Side-chain preferences of a minibinder against a bacterial PIG-L family deacetylase

The target is a bacterial deacetylase of the PIG-L family, or possibly one domain of it. The site is a largely helical surface bordered by a strand, where small alanines lie among charged and aliphatic side chains. All structures and outcomes here come from a structure prediction model and have not been tested experimentally.

Target sequence: MRIACVFAHQDDEKACLATLLRLRAERGAEIAFIATTNGDKGMSWDPSIPLAEAAVVREREMSAVAAALGGSYVCLGEPDQFLFDAPRVRLALIEALRAAAPDLIFTHNPAEYSVDHDATARLTTHAALMTTIASVETNSPALARVPAIFHCDPGPGHGFDGTHFVTFDEAVADKKARIVRLHDSQMAVMRELRGVDYADLQRDADRQTGARLVQPYAEVFRPCLMERRIPTASLLP

Starting binder, 79 residues: GKIRFYFDAEDGYKYIVVLIRDPDMDPILGVNAEKDDDGEFYVEVPADDLPSDDYTLTIVASKGRPNEILAEVPVRIEQ

Co-folded model of the target and the binder:
Amino acid sequence: MRIACVFAHQDDEKACLATLLRLRAERGAEIAFIATTNGDKGMSWDPSIPLAEAAVVREREMSAVAAALGGSYVCLGEPDQFLFDAPRVRLALIEALRAAAPDLIFTHNPAEYSVDHDATARLTTHAALMTTIASVETNSPALARVPAIFHCDPGPGHGFDGTHFVTFDEAVADKKARIVRLHDSQMAVMRELRGVDYADLQRDADRQTGARLVQPYAEVFRPCLMERRIPTASLLP
Amino acid sequence: GKIRFYFDAEDGYKYIVVLIRDPDMDPILGVNAEKDDDGEFYVEVPADDLPSDDYTLTIVASKGRPNEILAEVPVRIEQ
Repeated sequence: MRIACVFAHQDDEKACLATLLRLRAERGAEIAFIATTNGDKGMSWDPSIPLAEAAVVREREMSAVAAALGGSYVCLGEPDQFLFDAPRVRLALIEALRAAAPDLIFTHNPAEYSVDHDATARLTTHAALMTTIASVETNSPALARVPAIFHCDPGPGHGFDGTHFVTFDEAVADKKARIVRLHDSQMAVMRELRGVDYADLQRDADRQTGARLVQPYAEVFRPCLMERRIPTASLLP
Repeated sequence: GKIRFYFDAEDGYKYIVVLIRDPDMDPILGVNAEKDDDGEFYVEVPADDLPSDDYTLTIVASKGRPNEILAEVPVRIEQ
């Protein structure tokens, strides 16, 4: 099974990390991470840090996360906070998806708090459909089938009615927390600006989701059901 | 103090990062590689971050494309 994770920023994969850990361990899943933006606005607590340096830090951190899951990482390089659905960006995402050749995609919910998240979700659903169209030329060959797509929980305030829960135990939650901590810059942002441990915050969110099922932890998803054949897929029990 | 791990890699990578994994293969640190004055690649970590144990270093690199694993190296730390 091949999985592509298409997210706007380097840390957004936290929404599905426990699911990815279980899919890798239990199904031998191969994981490709694709970031649409370079994350260069994510270290703004210190305005002395050049945007180009911030982008390099975020790329290194995301590469470490990918490697921890035995996976790959590519960044499309659009500036953080300024992602648009332009022909160049769409073609770059189609190429990245063709190169990864996924059976299944995780991405943002279309209704999100960030304009980059909204744009990434829309780009991903349209690019996934276009991966099978041979007249859309990229370096990698067209896919034989359109990948299945799951939208990740955007958090509170968006009316997300998740339908697919993936539960997990303390051991998987501990592994997830260790991977979240590889985002050193984002751990620092949350500590410095809000006085919280970012990995603990994510664990608490997963505990709240799990409580809905009387389970220790869960992540929750919703399938993309776009017209014209986004296929269905199973997740984990 | 500090601990350095040296390793060989070709020039031309956009970046090299080293994951330090515990005996269960769980990542505990991700560290950017640097070059010393002789051009040798290394990573440097605070000694307090690596209690005595067996570790695995996963060396990850990229030329701006999908990253690749260059090596996985077992190490033993005793302190």

Each mutant is built on, and compared with, the best design so far, called the template. Replacements are always in the binder.

The Leu19→Met, Asn67→Ser mutant is predicted to bind less avidly than the template. In the starting binder, Leu19 rests on target Ala67, Ala68 and Leu182, while Asn67 hydrogen-bonds to the backbone of target Tyr73. The mutant has no reliable pose, and either replacement could be responsible.

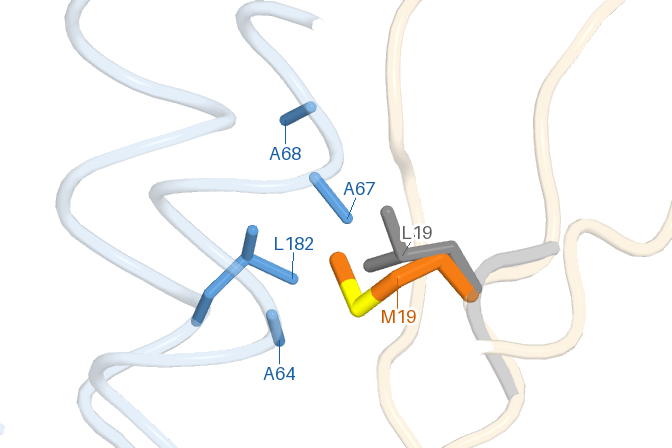
Leu19→Met overlaid on the template pose, with the old side chain gray, the new one orange, and target Ala64, Ala67, Ala68 and Leu182 blue. Only one of the repeated predictions is pictured each time, with dashes for its possible hydrogen bonds; only those that persist from model to model count as bonds in the text.

In the presence of Arg21→Met and Asp22→Gln, predicted binding appears diminished. Methionine cannot reproduce a side-chain hydrogen bond from Arg21 to the backbone of target Ala67, and glutamine lacks the charge that pairs Asp22 with target Arg178. No dependable pose emerges.

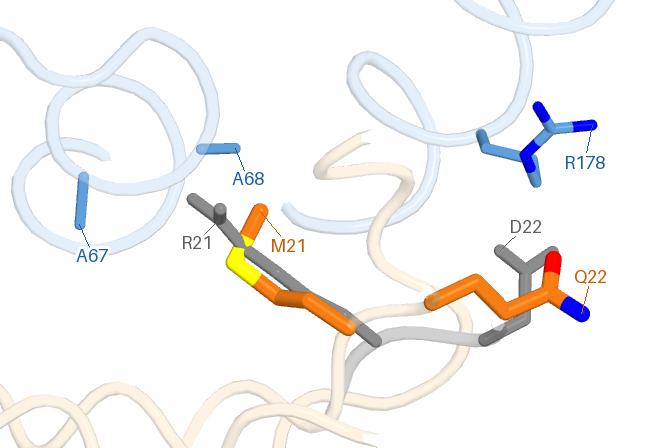
Arg21→Met and Asp22→Gln beside target Ala67, Ala68 and Arg178.

Consider Arg21→Gln with Pro27→Phe, which greatly improves predicted binding and becomes the template. The new side chains themselves explain little. Gln21 only grazes target Ala67 and Ala68, and Phe27 gives up the proline's packing on target Ala68 and Leu182 to brush Arg178. Elsewhere, binder Tyr15, Val17 and Met25 gain contact with target Val56, Arg60 and Leu21, respectively, suggesting a better overall seating. The salt bridge from binder Asp22 disappears, so it seems dispensable.

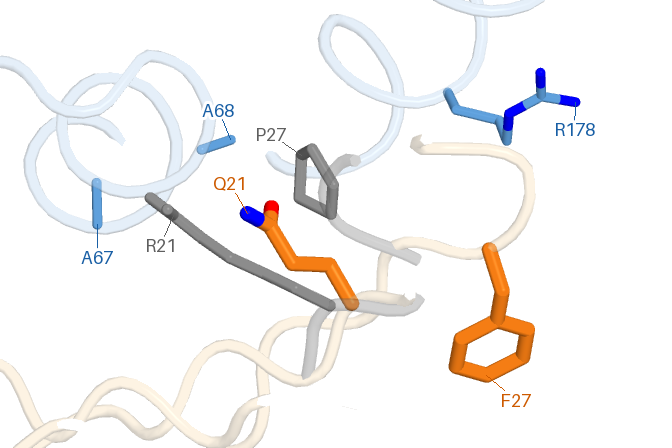
Pro27→Phe and Arg21→Gln near target Ala67, Ala68 and Arg178, with the old binder overlaid on the new pose.

Following Met25→Gly, the binder is expected to bind much less tightly, and its pose becomes uncertain. Met25 lies against target Leu21, Lys175 and Ile179, and its backbone hydrogen-bonds to Arg178. Glycine removes the nonpolar side chain and probably loosens the loop. Because this replacement comes alone, it is good evidence that the methionine serves as an anchor.

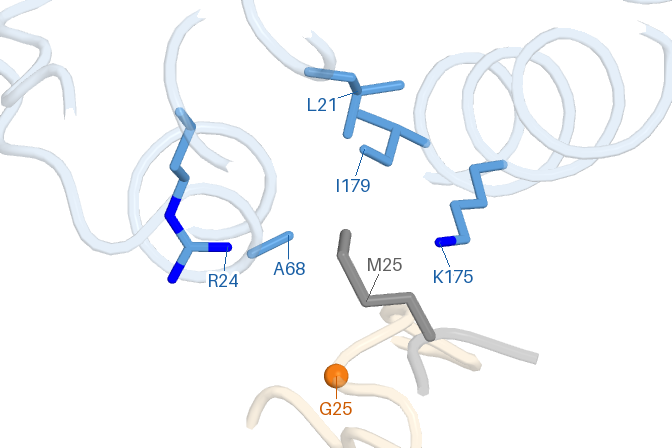
Met25→Gly overlaid on the template pose, near target Leu21, Lys175 and Ile179.

The Ile16→Glu, Asn32→Asp mutant is predicted to bind far less avidly. Ile16 has no stable target contact, whereas Glu16 reaches target Arg60, Ser63 and Ala64. Asp32 still touches target Arg60 but loses the asparagine's hydrogen bond. The pose shifts, and binder Tyr15 leaves target Val56, Glu59 and Arg60, a loss that may outweigh the new contacts.

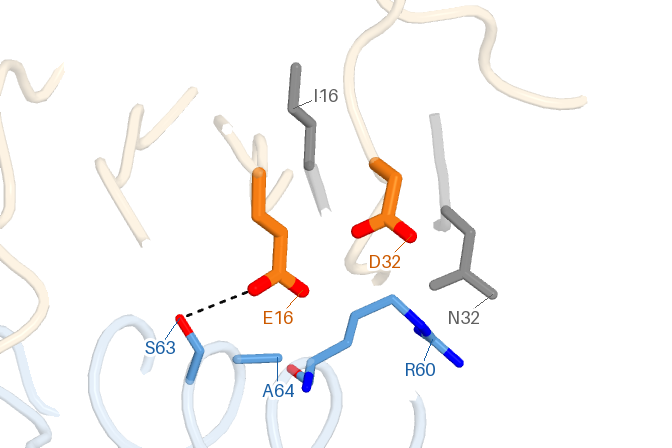
Ile16→Glu and Asn32→Asp with target Arg60, Ser63 and Ala64.

With Lys14→Tyr, Arg65→Tyr and Pro66→Met, predicted binding appears essentially unaffected, and the template stays. Binder position 14 remains peripheral, and Met66 rests on target Val74, which the proline only skims. Arg65 lies along target Val74 to Leu76, bonding to their backbone at Cys75 and Leu76; Tyr65 instead uses its own backbone to bond to target Glu59 and Cys75. These exchanges may simply balance.

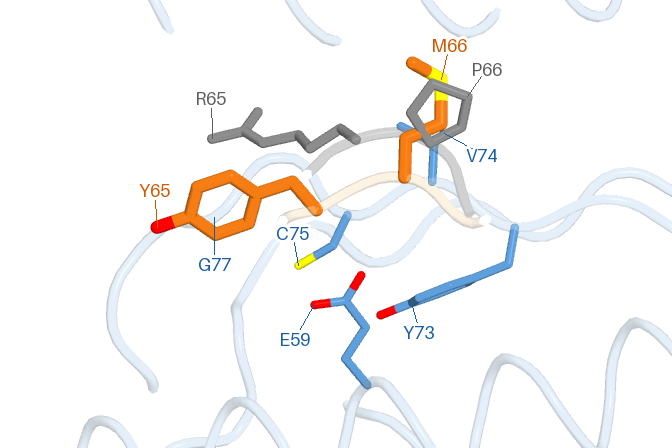
Arg65→Tyr and Pro66→Met near target Glu59, Val74 and Cys75, with the old binder overlaid on the new pose.

Consider Leu19→Tyr, Asp26→Trp and Ser62→Ala, which together sharply worsen predicted binding and leave no credible pose. Tyrosine may be too large for the space facing target Ala67 and Ala68. However, the mutant also removes the Asp26 salt bridge to target Arg178 and the Ser62 hydrogen bond to target Glu59, so the cause is unresolved.

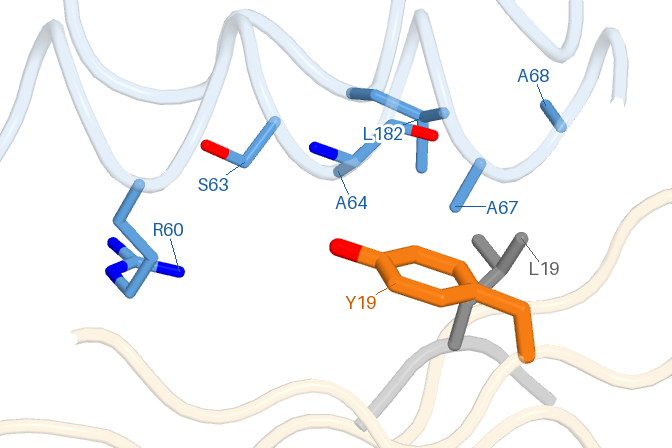
Leu19→Tyr facing target Ala64, Ala67, Ala68 and Leu182.

Following Asp26→Leu, Thr58→Gln and Arg65→Phe, the binder is expected to bind far less tightly, without a settled pose. Thr58 hardly reaches target Ala67, so the more evident losses are polar: leucine cannot pair with target Arg178, and the phenylalanine ring cannot hydrogen-bond to the backbone of target Cys75 and Leu76.

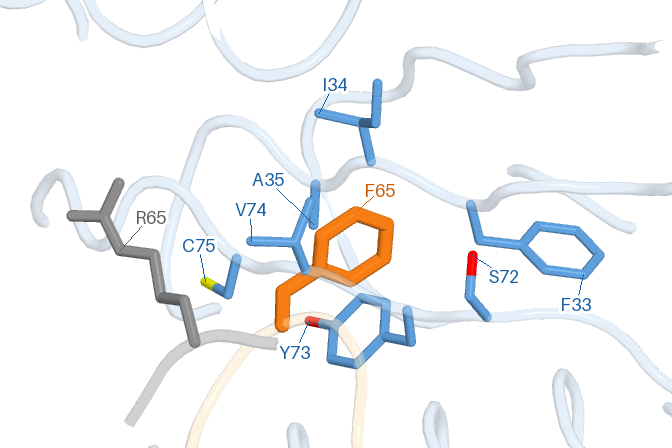
Arg65→Phe overlaid on the template pose, near target Tyr73, Val74 and Cys75.

The Ile16→Ala, Asp26→Tyr mutant is predicted to bind much less avidly, and it cannot be placed with confidence. Again a larger, uncharged residue displaces the aspartate that bonds to target Arg178, perhaps disturbing the loop beside binder Met25. Ile16 might support the binder's own fold, so its truncation could also contribute.

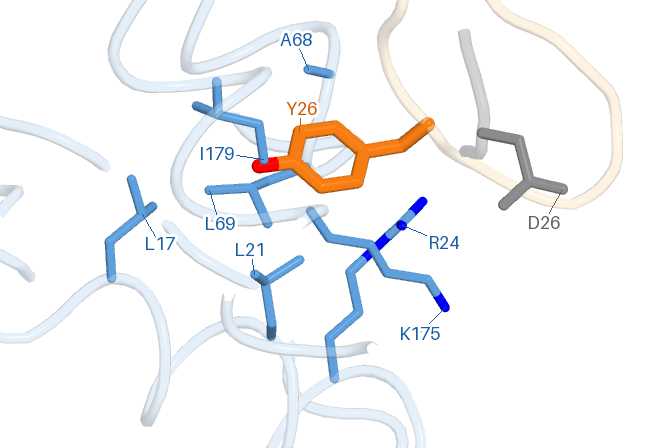
Asp26→Tyr overlaid on the template pose, near target Leu21, Lys175 and Ile179.

In the presence of Leu19→Val, predicted binding appears enhanced, and this mutant becomes the template. Valine relinquishes target Leu182 but keeps Ala67 and Ala68 and adds Ala64. Binder Gln21 now settles on target Ala68 and hydrogen-bonds to its backbone. A short, branched side chain, well suited to a strand, plausibly lets the binder lie closer to this flat alanine patch. That reading also fits the poorer mutants carrying methionine or tyrosine here.

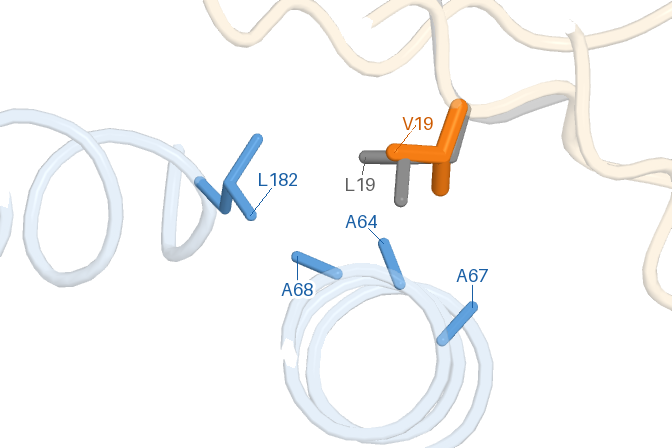
Leu19→Val with target Ala64, Ala67, Ala68 and Leu182.

Consider Ile28→Lys, Gly30→Asn and Arg65→Lys, a combination that markedly worsens predicted binding and yields no trustworthy pose. Ile28 nestles against target Arg178, Ile179 and Leu182, where lysine would bring a positive charge to nonpolar groups beside an arginine. Asn30 may crowd target Leu182, and Lys65 may not reproduce the arginine's hydrogen bonds.

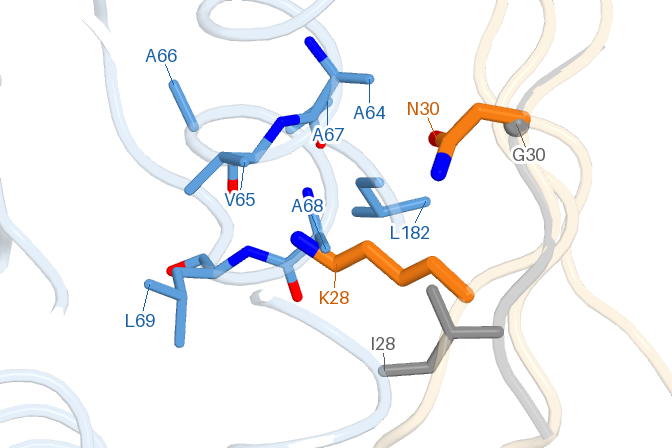
Ile28→Lys and Gly30→Asn overlaid on the template pose, near target Ala64, Ala68 and Leu182.

Following Ile28→Tyr, Val60→Arg and Arg65→Val, binding is expected to be far weaker, again with an undetermined pose. Tyrosine may overfill the isoleucine's niche, binder Arg60 adds bulk where valine just reaches target Ser63 and Ala67, and binder Val65 has no side-chain hydrogen-bond donor. Their individual effects cannot be separated.

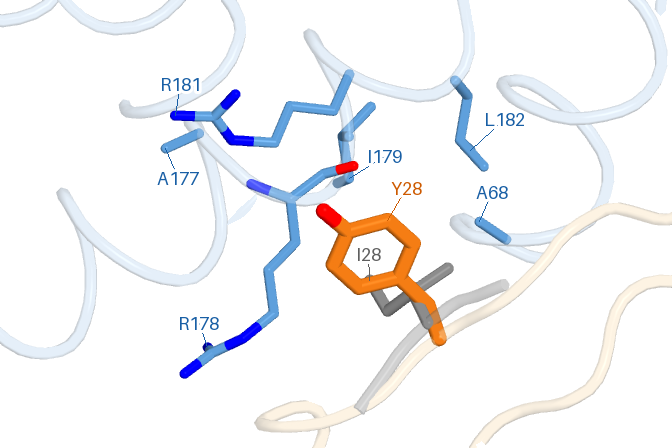
Ile28→Tyr overlaid on the template pose, near target Arg178, Ile179 and Leu182.

The Lys14→Tyr, Tyr15→Leu, Asn32→Tyr mutant is predicted to bind far less avidly. Tyr14 trades a salt bridge with target Glu59 for a hydrogen bond, though this replacement is tolerated in an earlier mutant. Leu15 retains target Glu59 and Arg60 but loses Val56 and the hydrogen bond to Ser63, while Tyr32 touches target Arg60 without bonding to it. The losses at binder positions 15 and 32 seem the likelier causes.

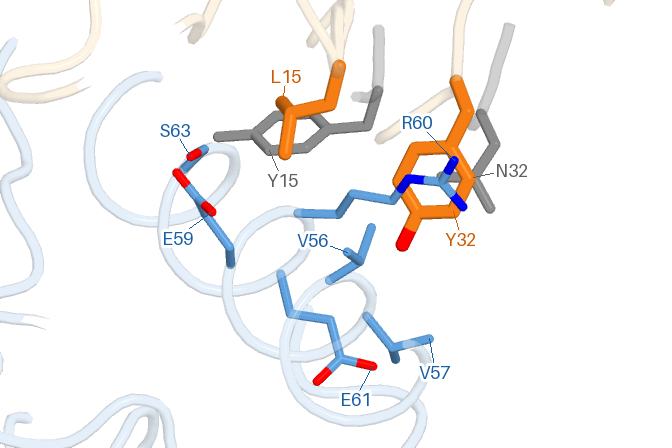
Tyr15→Leu and Asn32→Tyr with target Val56, Glu59, Arg60 and Ser63.

With Gln21→Asp and Asp24→Thr, predicted binding appears greatly diminished, and no convincing pose remains. Aspartate is shorter than glutamine and cannot donate a hydrogen bond to the backbone carbonyl of target Ala68. Asp24 bonds to target Lys175 through its own backbone, so threonine might act by reshaping the loop.

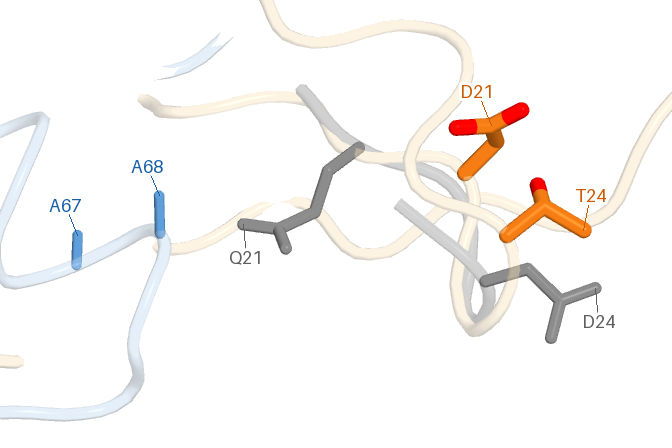
Gln21→Asp and Asp24→Thr, shown with target Ala67 and Ala68.

Consider Gly30→Ala, Asn32→Asp and Pro66→Gly, which together improve predicted binding and are carried forward. Asp32 turns a hydrogen bond with target Arg60 into a salt bridge, Ala30 lightly meets target Ala64 as well as Leu182, and Gly66 has less contact with target Val74. Binder Lys14, Tyr15 and Ile28 lose their contacts with target Glu59, Val56 and Arg178, respectively. The new charge pair is an appealing explanation, but it is not tested alone, and Asp32 forms no such bridge in the poorer mutant containing Glu16.

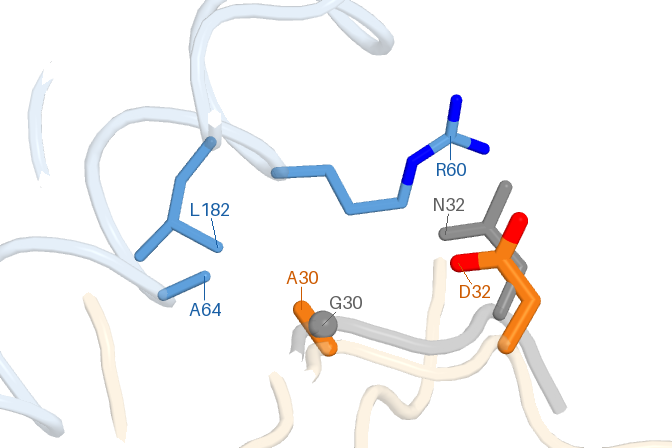
Asn32→Asp and Gly30→Ala with target Arg60, Ala64 and Leu182.

This mutant is the best design overall, with a confidently modelled interface and predicted binding far better than at the start. It carries Leu19→Val, Arg21→Gln, Pro27→Phe, Gly30→Ala, Asn32→Asp and Pro66→Gly.

Final binder: GKIRFYFDAEDGYKYIVVVIQDPDMDFILAVDAEKDDDGEFYVEVPADDLPSDDYTLTIVASKGRGNEILAEVPVRIEQ

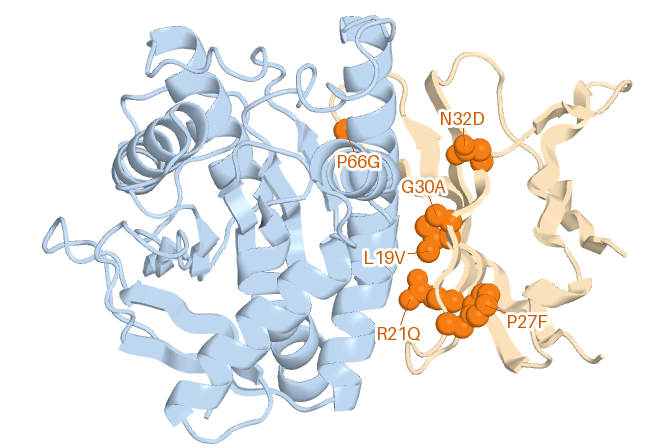
The final complex, with the target pale blue, the binder pale orange, and side chains that differ from the start as orange spheres.

The predictions favor compact nonpolar contacts bordered by polar ones. The clearest preferences, each isolated by a single replacement, are for binder Val19 over target Ala64, Ala67 and Ala68, and for Met25 against target Leu21, Lys175 and Ile179. Evidence from combined replacements supports an aliphatic binder residue at 28 against target Ile179 and Leu182, a small one at 30, glutamine at 21 for the Ala68 backbone, tyrosine at 15 for Ser63, and aspartate at 32 opposite Arg60. Binder Asp24 and Asp26 hold target Lys175 and Arg178 through backbone hydrogen bonds, while binder Ser62 and Asn67 bond to target Glu59 and Tyr73. The predictions argue against stripping the side chain from binder position 25 and, more tentatively, against bulk at 19, 26 or 28 and charge at 16 or 28.